Client: The target is a tetratricopeptide repeat protein from Nitrososphaerota: MAPLFRYPKRRLRKMVQKGEYAEALQYGMSIEPEYAEDHDFLFIMGSIYYIMEEPRSAIKYLDHAVSLRPDDIEALMLMTNAHLSLKQRQEAASCCMHILKVDPGHTEAKSLLGDLQG

The starting binder is: MKSIAEEFEEILKEIQELVAEDDSDGKALFLLVSFIVAYKKAMRSGKGEKKAKEVIKKFSELIKKLKKQ

The two are predicted to dock like this:
């Protein structure tokens, strides 16, 4: 396996896997200028901010990740949950509708949307 | 008899191993993030231990499902 410094995204993912979230965030910010338009980087950064209970920052990164890959249901689900933690019902409902456009059978998105629009 | 914290750590470790194996589609990472946050929210609730056990059970089942794919 090649050294992790040649694979910054793999290094970042490994830090998250080990529970090194603050360190992962610091490292991720140092490589962000190079990876700002990379879906996997954006998803990982959004995930770190969500674990650290920084939902506004998480949404920023996840929204960008979804703009690059609109069928990323995992990113949309994290965005939904981050919006819910901020009590942003309309924004959470919009994410659920996006999920259902990609996967009309998605049961959690259906249930959440029903609660949010009821 | 295992404590709720010990049960959480066992499931956490199992998900962390799935992330390390190969998570090219991001599903194991999604489970990891979702489990940690759901557990924290459950422990802060008025019925913390009961809700946390429900979270652990839910994610244990989701892990089994992911492993069989």
């Amino acid at each position: 396996m090649a050294p992790l410094f040649r694979y910054p995204k793999r290094r970042l993912r490994k830090m998250v896997q080990k529970g090194e979230y603050a360190e992962a965030l610091q490292y991720g910010m140092s490589i962000e200028p190079e990876y700002a338009e990379d879906h996997d980087f954006l998803f990982i950064m959004g995930s770190i901010y969500y674990i650290m209970e920084e939902p506004r920052s998480a949404i920023k990164y996840l929204d960008h990740a979804v703009s690059l890959r609109p069928d990323d249901i995992e990113a949309l689900m994290l965005m939904t949950n981050a919006h819910l933690s901020l009590k942003q019902r309309q924004e959470a409902a919009s994410c659920c509708m996006h999920i259902l456009k990609v996967d009309p059978g998605h049961t959690e998105a259906k249930s959440l949307l029903g609660d949010l629009q009821g | 008899m295992k404590s709720i914290a010990e049960e959480f750590e066992e499931i956490l470790k199992e998900i962390q191993e799935l992330v390390a194996e190969d998570d090219s589609d991001g599903k194991a990472l999604f489970l990891l993030v979702s489990f940690i946050v759901a557990y924290k929210k459950a422990m802060r609730s008025g019925k913390g231990e009961k809700k946390a056990k429900e979270v652990i059970k839910k994610f244990s089942e989701l892990i089994k499902k992911l492993k069989k794919q």

Consultant: All structures and binding outcomes here are computed, and none has been checked by experiment.

Client: Binder S60, in helix 3, has no lasting contact with the target. Could S60->A weaken the interaction?

Consultant: Unlikely; predicted binding stays similar. Alanine makes no lasting contact either, so the lost hydroxyl probably has no role at the interface. The starting design remains the incumbent.

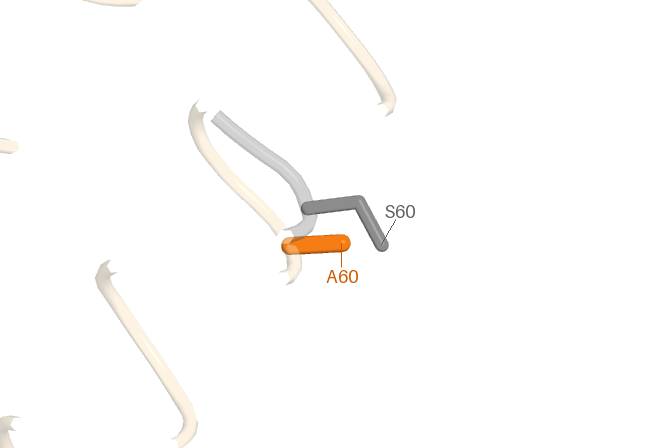
S60->A, with no target residue close enough to draw; close-ups show the old side chain in gray, the new in orange and target residues in blue. Dashes in these pictures mark polar contacts in a single prediction; the text counts only contacts that most of the models share.

Client: Binder S34, in helix 2, grazes target L78. Is it correct that the S34->T variant outperforms the incumbent?

Consultant: Correct, and by a large predicted margin. Threonine lightly touches target Y50, L78 and N81, while binder K27 settles against target E74. Its extra methyl group may improve the fit, though such faint contacts hardly explain so large a gain. This variant becomes the incumbent.

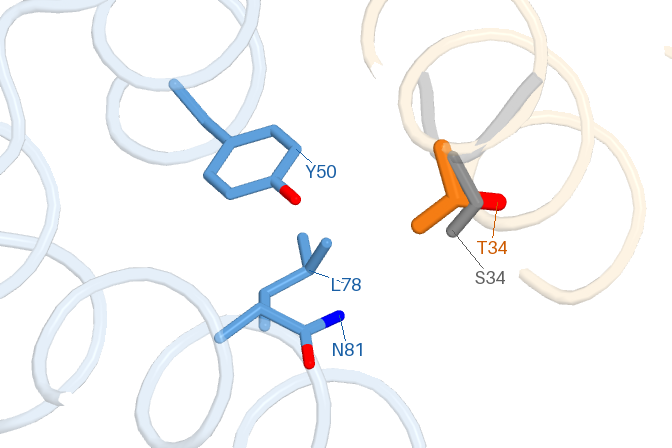
S34->T beside target Y50, L78 and N81.

Client: Next door, binder V33 nestles among target S47, Y50, I51 and L78. In what direction, if any, would V33->W move binding?

Consultant: Sharply downward, by prediction. The variant has no reliable modelled pose, so its contacts are unknown. The likely trouble is that tryptophan's double ring cannot fit a space so closely surrounded by target residues. Valine stays.

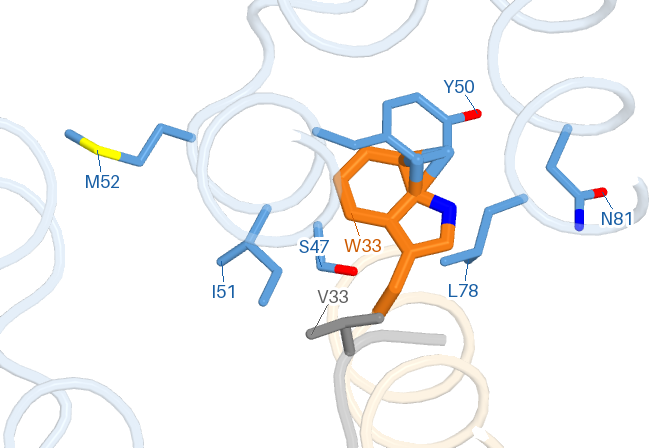
V33->W with target S47, Y50, I51, M52, L78 and N81.

Client: Binder K58, in helix 3, brushes target E108. True or false: K58->R would favor binding.

Consultant: False; computed binding is essentially unaffected. Arginine keeps the positive charge but finds no steady partner, and binder V37 loses its contact with target I51. Position 58 seems peripheral, and the mutation is not kept.

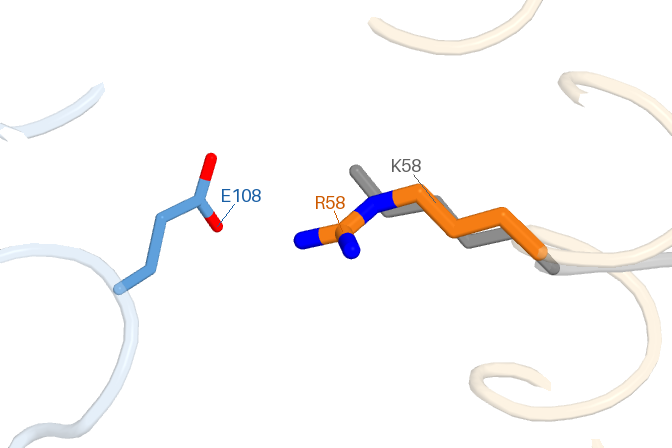
K58->R near target E108.

Client: In helix 2, binder K27 rests against target E74. Is binding diminished in the K27->A variant?

Consultant: Yes, greatly diminished in the prediction. Alanine only skims E74, and two other contacts disappear: binder V19 with target R13, and binder V37 with target I51. Removing most of the side chain may leave the helix less well seated, although this mutation alone cannot separate the roles of size and charge. Lysine stays.

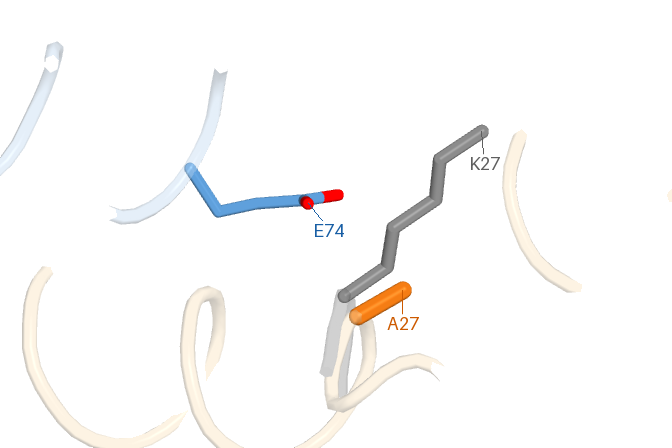
K27->A beside target E74.

Client: Back to binder K58 and its faint contact with target E108. Could K58->H weaken the interaction?

Consultant: Unlikely; it is expected to stay similar. Histidine, shorter and mostly uncharged, holds no steady contact, which suggests that the lysine contributes little to this incumbent. The mutation is set aside.

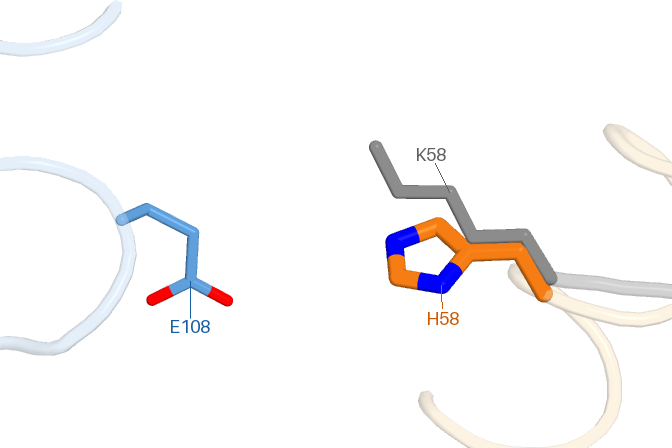
K58->H near target E108.

Client: Binder D23, in the loop between helices 1 and 2, just reaches target R13. Would I be correct that D23->N outperforms the incumbent?

Consultant: Incorrect; predicted performance is on par. Asparagine touches R13 just as lightly, and binder L29 picks up target V16. The negative charge apparently earns little from so loose an encounter with arginine. The incumbent stands.

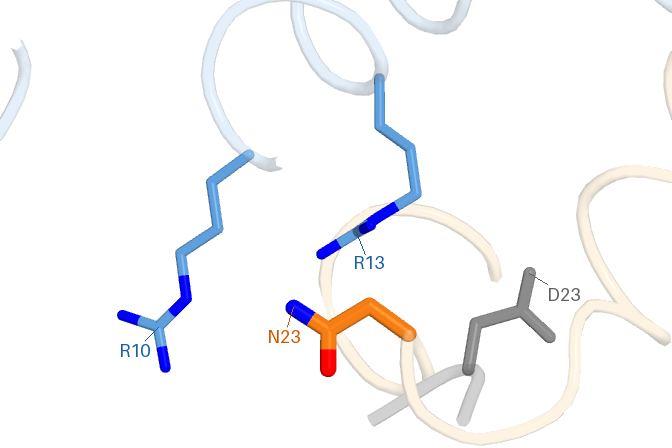
D23->N with target R10 and R13.

Client: Binder F30, in helix 2, lies against target E74, M77 and L78. Which way, if any, would F30->R move binding?

Consultant: Far downward, in the model. Arginine forms salt bridges with target D72 and E74 and meets target F43, but the pose shifts. Binder L29 trades target F43 for R13 and V16, and binder V37 gains target L78, while binder V19 and K27 lose their hold on target R13 and E74. The new charge pairs presumably cannot replace an aromatic ring covering the nonpolar M77 and L78. Phenylalanine stays.

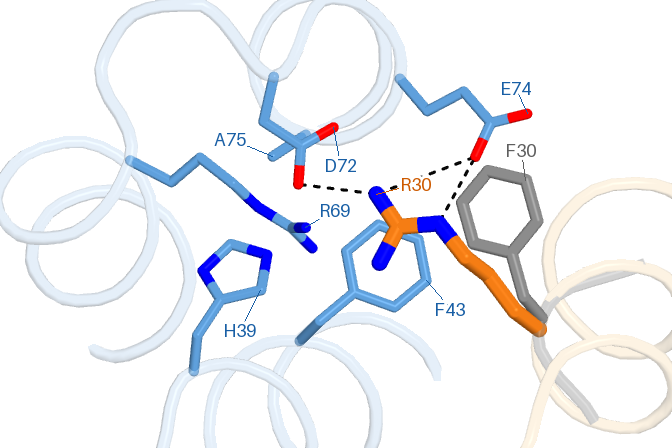
F30->R, with the old binder laid onto the new pose, among target H39, F43, R69, D72, E74 and A75.

Client: Return to binder V33, in contact with target S47, Y50, I51 and L78. True or false: V33->A would favor binding.

Consultant: True; predicted binding improves. Alanine retains only I51, but binder K40 gains a hydrogen bond to that residue's backbone, and binder A20 comes against target Q17. Together with the tryptophan result, this suggests a cramped site where a small side chain lets the helix sit better. The new incumbent carries S34->T + V33->A.

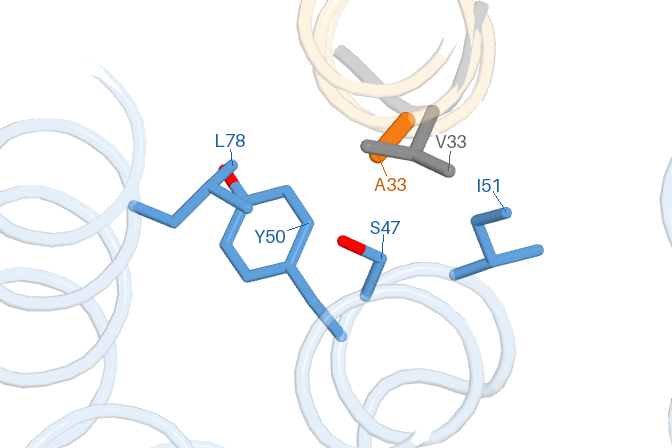
V33->A with target S47, Y50, I51 and L78.

Client: Binder D25, in the loop, has a glancing contact with target E74. Does D25->S diminish binding?

Consultant: No, computed binding is undiminished, but no better. Serine still grazes E74, and binder V19 loses target R13. Removing a negative charge near a glutamate could relieve repulsion, but these two are probably too loosely associated for that to matter. Aspartate stays.

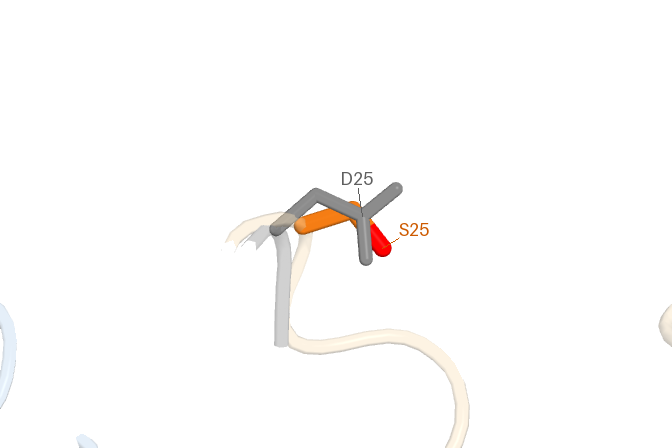
D25->S, with no target residue near enough to be shown.

Client: Take binder K27 again, resting against target E74. Could K27->L weaken the interaction?

Consultant: Unlikely; the prediction stays similar. Leucine only brushes E74, while binder V19 and D22 gain backbone hydrogen bonds to target R13, and binder D23 forms a salt bridge with target R10. The positive charge thus looks dispensable. Leucine may supply bulk that alanine lacks, or the new bonds may compensate; the alanine variant also comes from an earlier incumbent, which blurs the comparison. Lysine is retained.

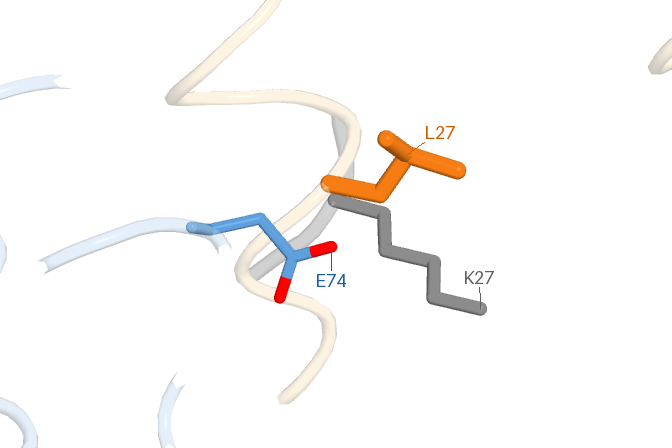
K27->L beside target E74.

Client: Binder D22, also in the loop, has no steady partner on the target. Is it correct to say that D22->N outperforms the incumbent?

Consultant: Incorrect; the two are predicted to be on par. Asparagine finds no partner either, so the charge here probably matters little. The incumbent is unchanged.

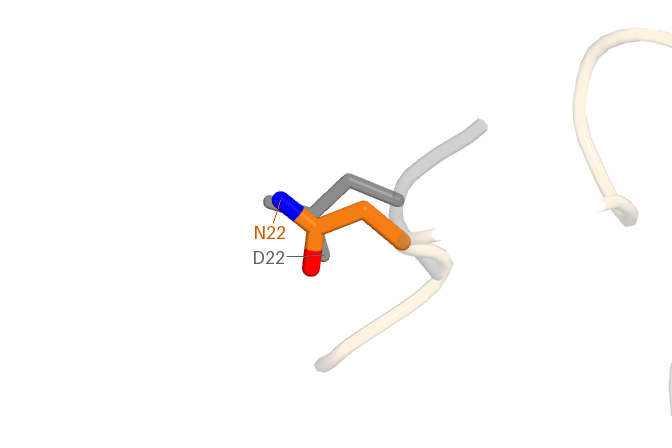
D22->N, with no target residue within drawing range.

Client: In helix 1, binder A20 sits against target Q17. In what direction, if any, would A20->E move binding?

Consultant: In neither; modelled binding stays put. Glutamate keeps Q17 and reaches target K14, forming a salt bridge, while binder D23 forms another with target R13. Such pairs may gain little because charged groups give up favorable interactions with water to make them. Alanine stays.

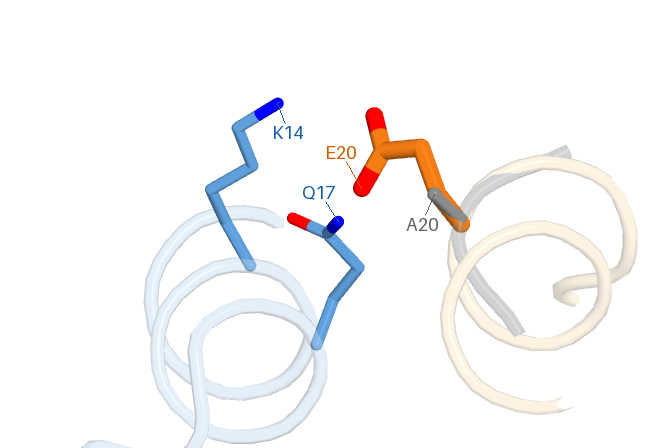
A20->E with target K14 and Q17.

Client: Binder K41, in helix 2, lightly touches target E53 and S85. True or false: K41->R would favor binding.

Consultant: False; binding is expected to be unaffected. Arginine adds target Y50 to those contacts, but all remain faint. With the charge preserved and no close fit gained, there seems little to distinguish the two residues. The mutation is not adopted.

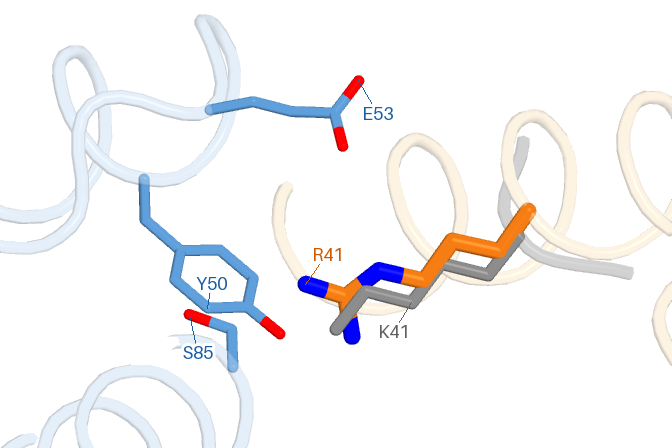
K41->R with target Y50, E53 and S85.

Client: Binder T34 skims target Y50, L78 and N81. Is binding diminished in the T34->W variant?

Consultant: No, the prediction is about level. Tryptophan leans on target E108, binder K58 forms a salt bridge with that same glutamate, and binder A33 gains target L78. Unlike position 33, this site appears to offer a large ring a way out. Threonine and tryptophan may each supply contact that serine lacks, but the extra bulk brings no further benefit, so threonine stays.

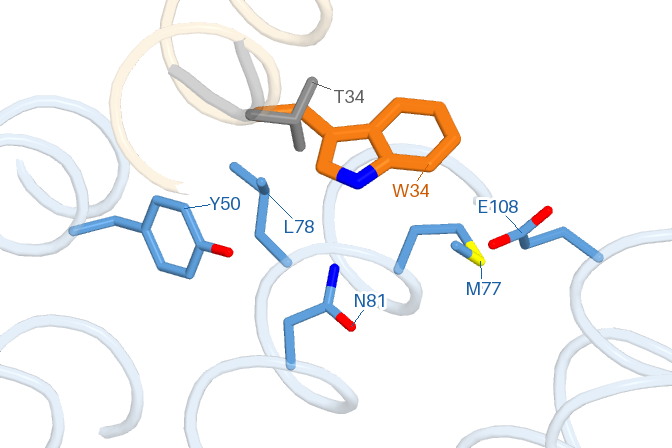
T34->W with target Y50, M77, L78, N81 and E108.

Client: Binder L29, in helix 2, fits against target F43, I44 and S47. Could L29->V weaken the interaction?

Consultant: Unlikely; computed binding remains similar. The shorter valine holds only F43, which suggests that a nonpolar contact with that ring is enough. The incumbent keeps leucine.

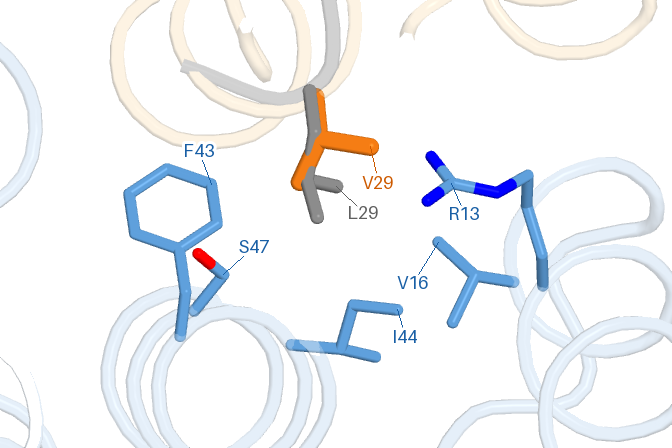
L29->V with target R13, V16, F43, I44 and S47.

Client: At that same leucine, against target F43, I44 and S47, is it correct that L29->E outperforms the incumbent?

Consultant: Incorrect; it is predicted to underperform by a wide margin. Glutamate still touches F43 and makes a salt bridge with target R13, but binder V19 loses R13, and binder K40 loses its hydrogen bond to the backbone of target I51. Since valine is tolerated, the likely cost is placing a charge against a largely nonpolar patch. Leucine stays.

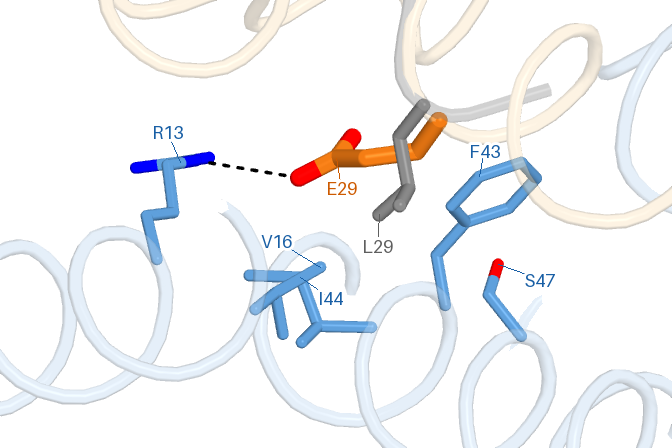
L29->E with target R13, V16, F43, I44 and S47.

Client: Binder I36, in helix 2, contacts target I51. Which way, if any, would I36->W move binding?

Consultant: Downward, in the prediction. Tryptophan keeps I51 and adds target Y21, and binder K40 gains a salt bridge with target E53, but binder V19 loses target R13. The ring may subtly unsettle the fit, though the contacts give no clear explanation. Isoleucine stays.

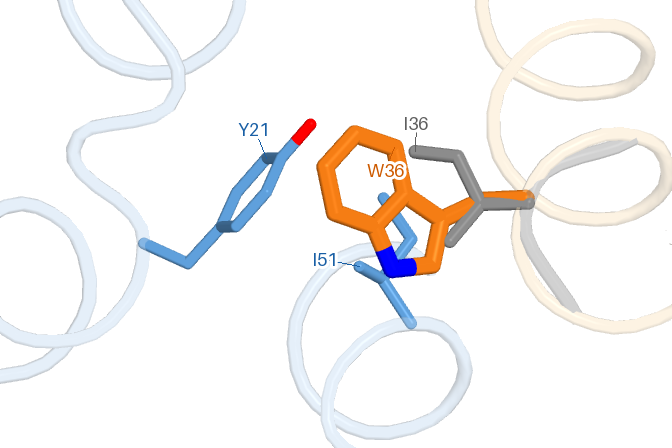
I36->W with target Y21 and I51.

Client: Which design is best overall?

Consultant: The one carrying S34->T + V33->A, which has a confidently modelled interface and is predicted to bind far better than the start: MKSIAEEFEEILKEIQELVAEDDSDGKALFLLATFIVAYKKAMRSGKGEKKAKEVIKKFSELIKKLKKQ

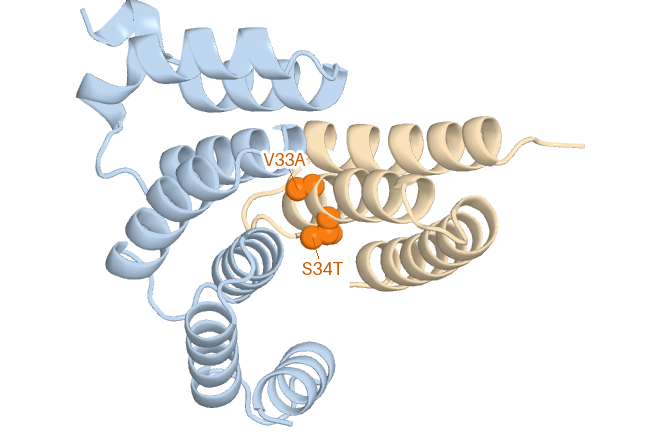
The final complex, with the target pale blue, the binder pale orange and the side chains that differ from the start as orange spheres.

Client: What does this target want from a binder?

Consultant: The predictions favor a closely seated helix 2 with a largely nonpolar face. On the binder, that means leucine or valine at 29 against target F43, phenylalanine at 30 over target M77 and L78, a small alanine at 33, and threonine rather than serine at 34. Binder I36 and V37 cover target I51, with V37 also meeting target Y50. Position 27, beside target E74, seems to need a substantial side chain, either lysine or leucine.

Around that core, binder K40 hydrogen-bonds to the backbone of target I51, binder R44 pairs with target E53, and binder Q16, V19 and A20 meet target Q17 or R13. Of these, only position 20 is varied, so the others' importance is inferred from contacts.

The predictions disfavor tryptophan at 33 or 36, glutamate at 29, arginine at 30 and alanine at 27, while the mutations tried in the loop and helix 3 make little difference. Above all, they favor a good fit over added salt bridges, which bring no clear gain in any variant here.